# A nanobody against a BolA family transcriptional regulator

The target is a BolA family transcriptional regulator from Alphaproteobacteria.

Target sequence: MPQLTDRLSRIHELLTEAFQPVELEITDDSAKHAGHAGARPEGETHYSVRIISAAFEGLSRVQIQRSVMLALQQEFDTGLHALALKANAPKS

Starting nanobody, numbered sequentially along the chain: QLQLVESGGGLVQPGGSLRLSCEASGFIGEVPWDYWYRQAPGKQRELVAFIMANGRINYADSVKGRFTISRDNAKNTVYLQMNSLRPEDTAIYYCAKDVRSGRRSQKYWGKGTPVTVSS

In silico complex, binder last:
Amino acid sequence: MPQLTDRLSRIHELLTEAFQPVELEITDDSAKHAGHAGARPEGETHYSVRIISAAFEGLSRVQIQRSVMLALQQEFDTGLHALALKANAPKS
Amino acid sequence: QLQLVESGGGLVQPGGSLRLSCEASGFIGEVPWDYWYRQAPGKQRELVAFIMANGRINYADSVKGRFTISRDNAKNTVYLQMNSLRPEDTAIYYCAKDVRSGRRSQKYWGKGTPVTVSS
């Protein structure tokens, strides 16, 4: 069945709506962290995100990270434990 | 593997209409999200319209009421109906799809179809 409501799909939709990115790559890393702090048997706890968006132009690295964390707040509230983030503005 | 081909661009007078098509071929995987972007000379690429996996549709404010995105899954084709065109709609229009393969999702792009709105 399609996983239209799983955490990867929700992260994708939240970031697309917030930042309208020209690049968005999301990876569920939860299996790599099984048995570690923050891991759960059901997974969906660790993600990597690479995002490129004009919304990040003029922002510092801290401001970008804060804006992404705010966009994903409800996911952190419901079990997202760790996010490895690569976020940049488009070049030129 | 995934190839996206836009068509339907061209020269049109202000007030006119065009229908863009984006045909997907090759290995598609799970493709829950469809997009149209545009890029005018000297400007950043901007999102124009998209369809979410659950069928929800969104438009940029600048095109609301004039553009309609739709999808025909039997033909693996996404459309952008552009009505009431204005000179500021002049751009190269790109379709894009996010493709999910298991636990990874990433965006793929077409090569673009130019649209010029001018007398």

All structures and binding changes here are computed predictions, not measurements.

## The helix face

Round 1 makes two changes in the nanobody, W33->L in CDR1 and Q106->L in CDR3. W33 lies against S9 and H12 of the target helix, and Q106 against target E25. The variant ranks lower, and no reliable pose emerges. Losing the broad indole surface may be responsible, but the two changes cannot be separated.

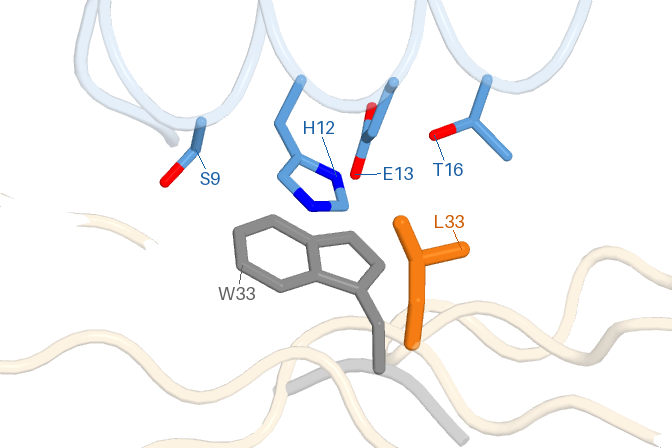
W33->L beside target S9, H12, E13 and T16, with the old side chain gray, the new one orange and target residues blue. In every panel, a dashed line is a polar contact in that particular model; some don't hold up in repeat predictions, and the text doesn't count them.

In round 2, R100->G removes a CDR3 side chain that forms a salt bridge with target D6, rests on L8 and hydrogen-bonds to S9. Predicted binding is far weaker. The complex cannot be modelled with confidence, plausibly because glycine supplies none of these contacts and loosens the loop.

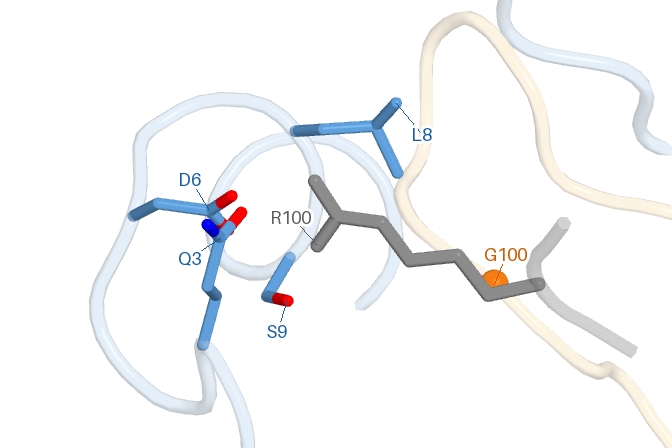
R100->G laid onto the earlier pose, with target Q3, D6, L8 and S9.

## CDR3 along the target strand

Round 3 tries R104->K, where arginine pairs with target E25. The ranking is essentially unchanged, and R104 stays. Lysine keeps the salt bridge and lies against the same glutamate, so either cation appears to serve.

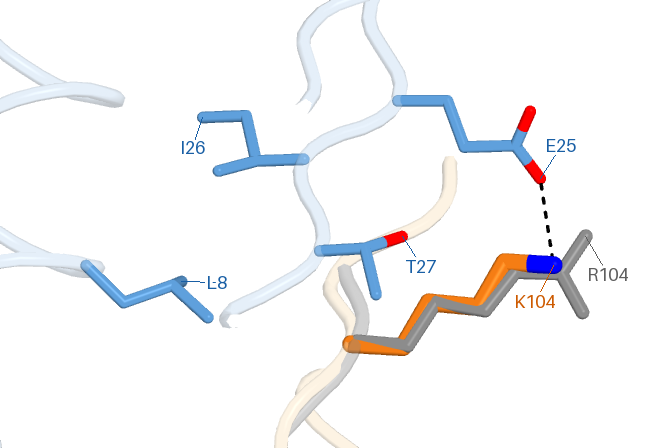
R104->K with target L8, E25, I26 and T27.

Binder R103 touches target D28 and shares a backbone hydrogen bond with it. Round 4, R103->T, performs about equally in silico and is not adopted. Threonine preserves both contacts, which evidently do not require a positive charge.

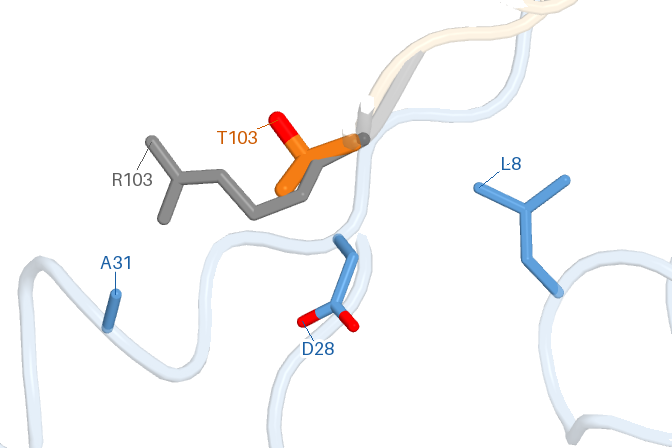
R103->T with target L8, D28 and A31.

Round 5 makes S105->I, at a serine whose backbone hydrogen-bonds to that of target I26. Predicted binding is far stronger, and the variant becomes the working design. Isoleucine keeps the bond and adds packing against target L8 and H12, although binder W109 loses its packing on target V22. The gain probably comes from burying a nonpolar side chain against the helix while the backbone holds the strand.

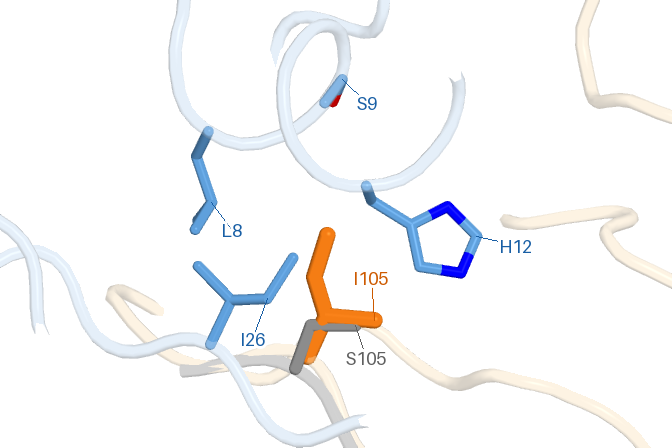
S105->I with target L8, S9, H12 and I26.

## Around target H12 and D28

In round 6, Y35->E replaces a CDR1 tyrosine that hydrogen-bonds to target H12 and touches T16. Little effect on affinity is expected, and Y35 remains. Glutamate finds no lasting partner, but shifts elsewhere, including a salt bridge from binder R56 to target E13, may compensate.

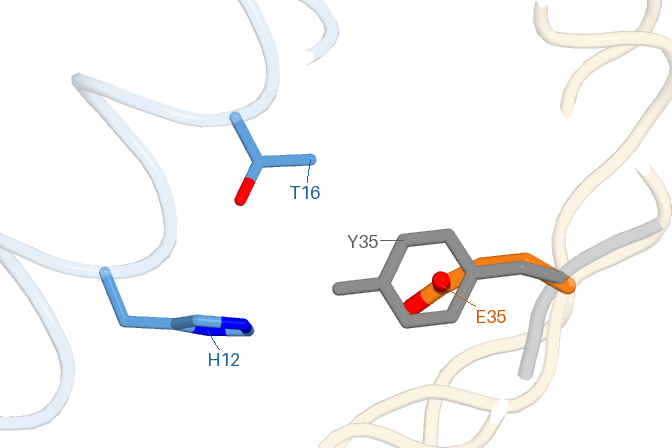
Y35->E with target H12 and T16.

Round 7 tests R103->Q. In the working design, R103 has its earlier contacts plus a further hydrogen bond to the backbone of target D28. The variant underperforms in silico. Glutamine lacks that extra bond, and binder R104 loses its packing on target E25. The bond was absent when threonine was tried, which may explain the differing outcomes.

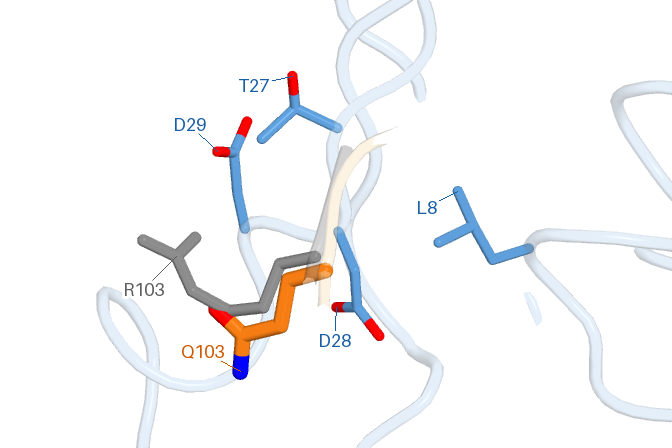
R103->Q with target L8, T27, D28 and D29.

Round 8 brings P32->L to CDR1, where proline only grazes target L4. The variant ranks higher and is carried forward. Leucine settles against target H12, plausibly extending the nonpolar cover over its ring. Rearrangements may also matter: binder K107 gains contacts with target V22 and L24, while binder Y37 releases target P21 and V22.

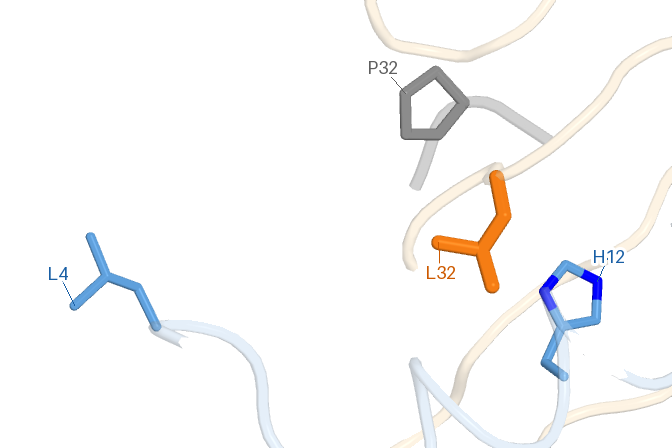
P32->L with target L4 and H12.

## Across helix and strand

Round 9 applies I105->S to the side chain lying on target L8 and H12. This is expected to reduce affinity greatly. Serine retains only the backbone bond to target I26, supporting the view that isoleucine's value lies in its packing.

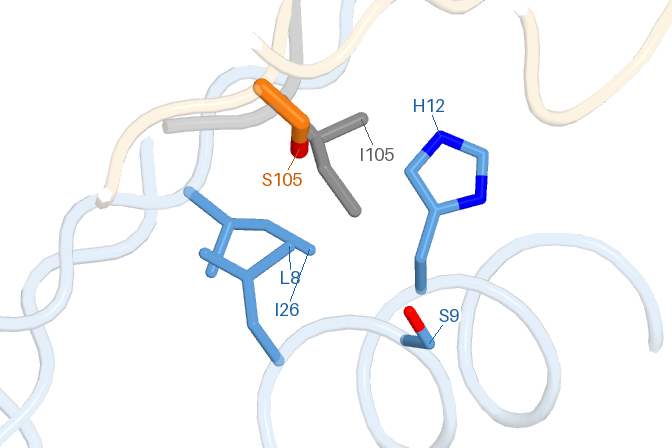
I105->S with target L8, S9, H12 and I26.

In round 10, R100->W puts an aromatic ring in place of the arginine engaging target D6, L8 and S9. It ranks far lower. Tryptophan lies against target M1 and P2 instead, and binder L32 leaves target H12. Together with the glycine result, this suggests that bulk cannot replace arginine's charge and hydrogen bonding.

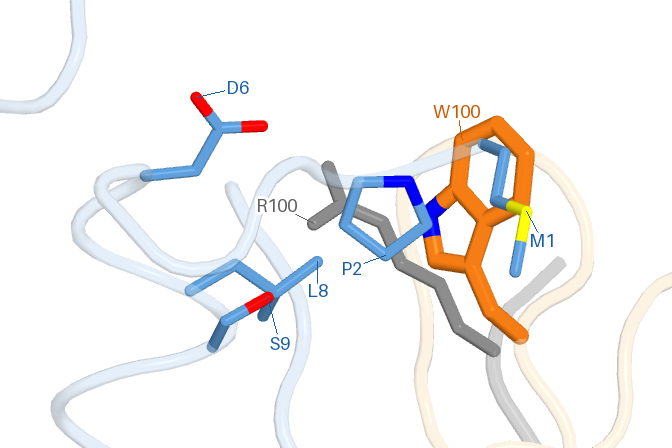
R100->W with target M1, P2, D6, L8 and S9.

Round 11 reverses a charge with K107->E, where lysine rests on target V22 and pairs its backbone with that of L24. Predicted binding is much weaker, with no dependable pose. Repulsion from the acidic target strand, which carries E23 and E25, is a possible cause.

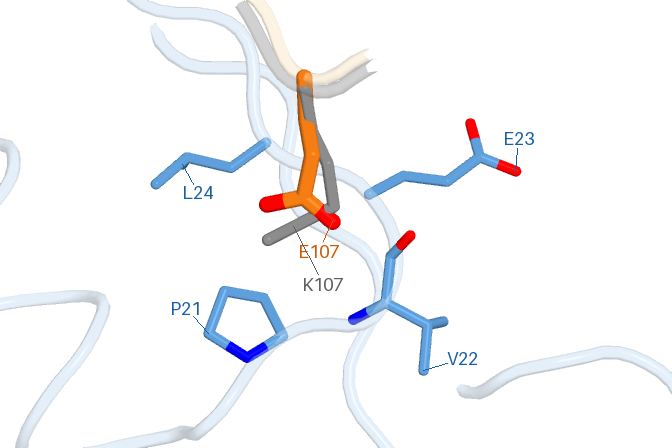
K107->E with target P21, V22, E23 and L24.

With L32->Q, round 12 gives a polar side chain to the position covering target H12. The variant ranks lower. Glutamine merely brushes target S9 and H12. As proline also makes little contact, the site seems to favor both reach and nonpolar character.

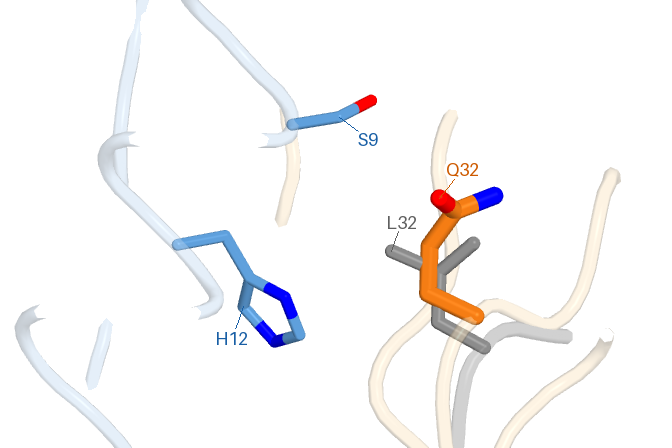
L32->Q with target S9 and H12.

Round 13, I105->L, exchanges the isoleucine on target L8 and H12 for its isomer. It underperforms in silico. Leucine keeps those contacts and the backbone bond, and even packs against target I26, so the contacts do not explain the decline. Isoleucine's beta branching may better suit an extended backbone.

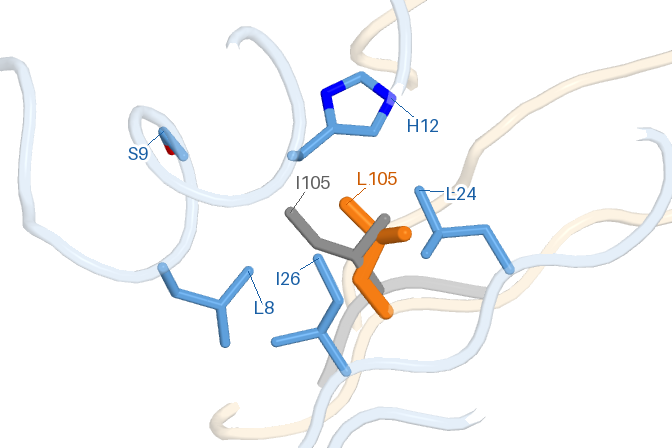
I105->L with target L8, S9, H12, L24 and I26.

Round 14 introduces R104->P at the arginine that touches and ion-pairs with target E25. A large reduction in affinity is expected, and the binder's placement becomes uncertain. Unlike lysine, proline cannot keep the salt bridge, and its ring may distort the backbone between two strand-bonding neighbors.

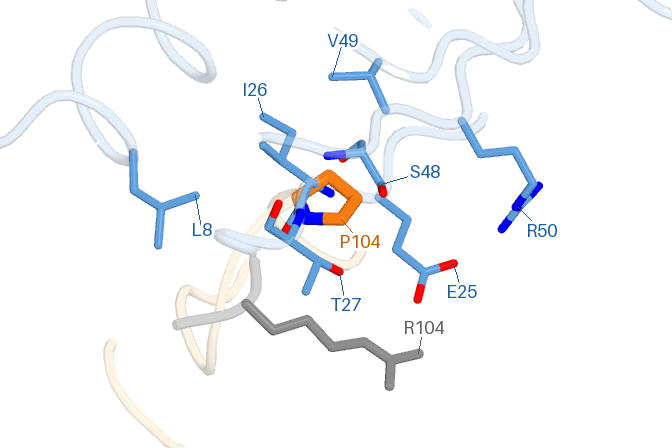
R104->P laid onto the earlier pose, with target L8, E25, I26, T27, S48, V49 and R50.

## The polar residues of the helix

In round 15, M52->R replaces a CDR2 methionine in faint contact with target E13. Predicted binding is about the same, so the change is set aside. Arginine forms salt bridges with target E13 and E17, but the cost of stripping water from the charges may cancel their benefit.

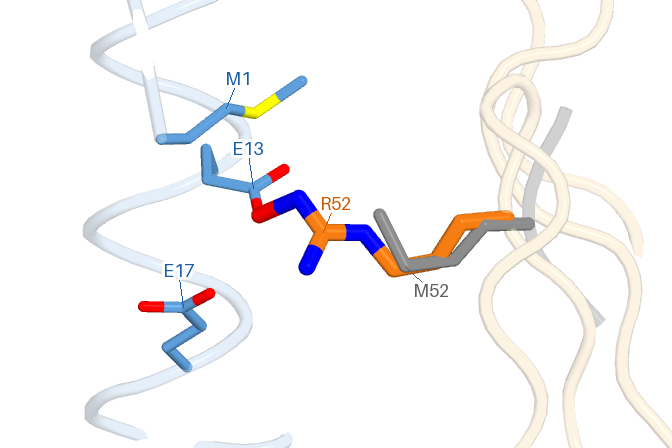
M52->R with target M1, E13 and E17.

Binder D98, in CDR3, sits against target H12 and hydrogen-bonds to it. Round 16, D98->H, ranks far below the working design. No convincing pose results, perhaps because the larger ring crowds the target histidine and spoils the bond's geometry.

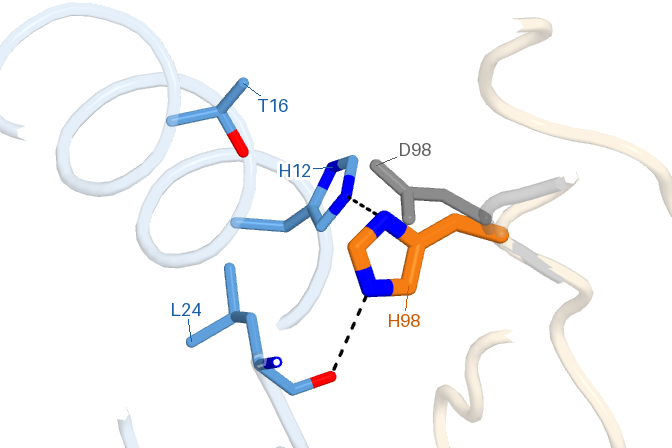
D98->H with target H12, T16 and L24.

Round 17 combines M52->T and V99->I. The methionine skims target E13, while the CDR3 valine has no persistent target contact. The pair outperforms the working design in silico, and both changes are kept. Neither new residue steadily touches the target, although binder W33 gains a hydrogen bond to target E13 and binder Q44 loses one to target E57. The effect may be indirect, through loop shape, and cannot be assigned to either change alone.

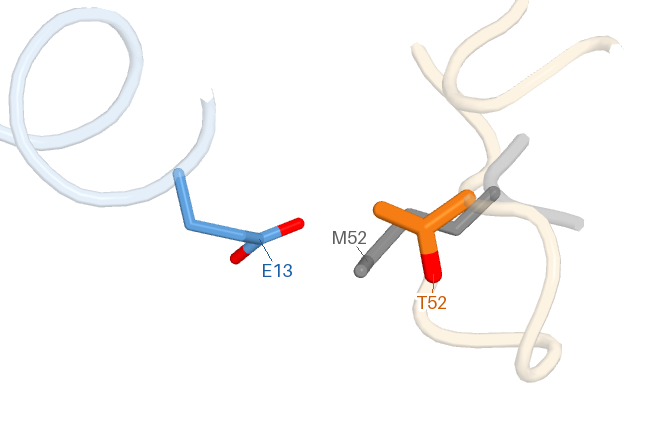
M52->T with target E13.

Round 18 pairs R56->K, at a CDR2 salt bridge to target E17, with Q106->N, at a residue lightly touching target L24 and E25. The variant ranks about level, and neither change is retained. Lysine maintains the bridge and asparagine rests on target E25, consistent with both preserving the original chemistry.

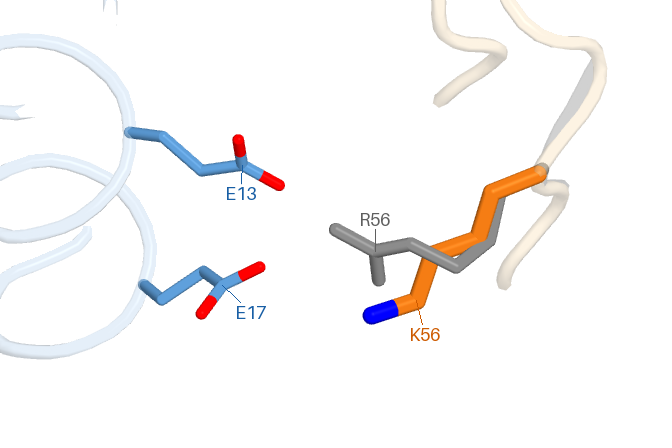
R56->K with target E13 and E17.

In round 19, D98->N neutralizes the aspartate bonded to target H12. Expected affinity hardly moves, and D98 stays. Asparagine keeps the hydrogen bond and packing, while binder K107 gains a bond to the backbone of target P21. Set beside the histidine result, this suggests that size and hydrogen bonding matter more here than charge.

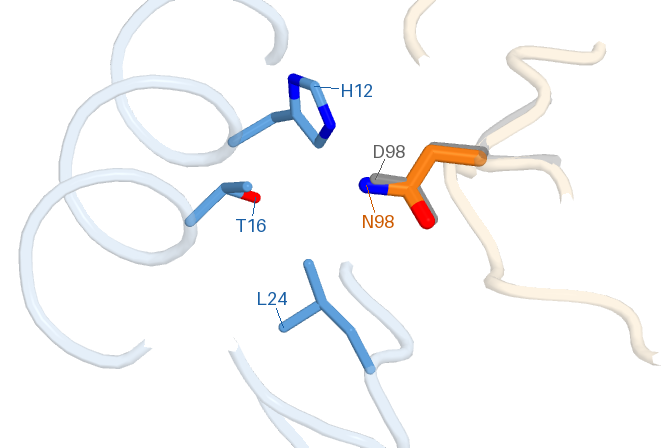
D98->N with target H12, T16 and L24.

## The whole interface

The best design overall is that of round 17. It carries P32->L, M52->T, V99->I and S105->I, ranks far higher than the start and has a confidently predicted interface.

Final sequence: QLQLVESGGGLVQPGGSLRLSCEASGFIGEVLWDYWYRQAPGKQRELVAFITANGRINYADSVKGRFTISRDNAKNTVYLQMNSLRPEDTAIYYCAKDIRSGRRIQKYWGKGTPVTVSS

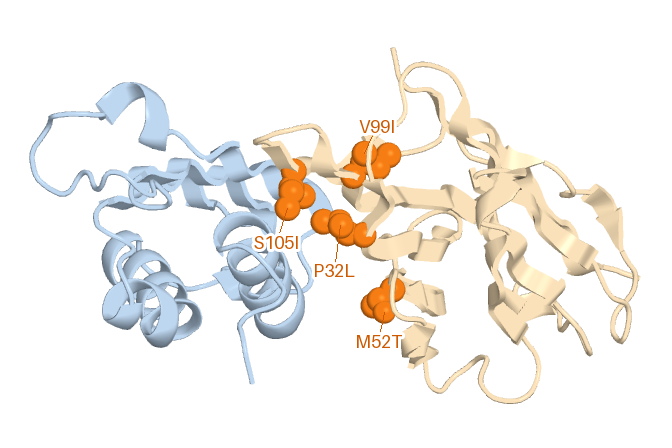
The final complex, with the target pale blue, the binder pale orange and side chains that differ from the start as orange spheres.

The predictions favor a CDR3 whose backbone pairs with target L24, I26 and D28 through binder positions 107, 105 and 103. Its side chains should include isoleucine at 105 against target L8 and H12, arginine at 100 for target D6 and S9, and arginine or lysine at 104 for target E25. Around target H12, the preferred binder residues are a compact hydrogen-bonding aspartate or asparagine at 98, leucine at 32 and probably tryptophan at 33. Binder positions 35 and 52 are more permissive, and added salt bridges from 52 bring no clear predicted gain.

The same predictions argue against glycine or tryptophan at 100, proline at 104, serine at 105, glutamate at 107 and histidine at 98. They also disfavor, less strongly, glutamine at 32 or 103 and leucine at 105.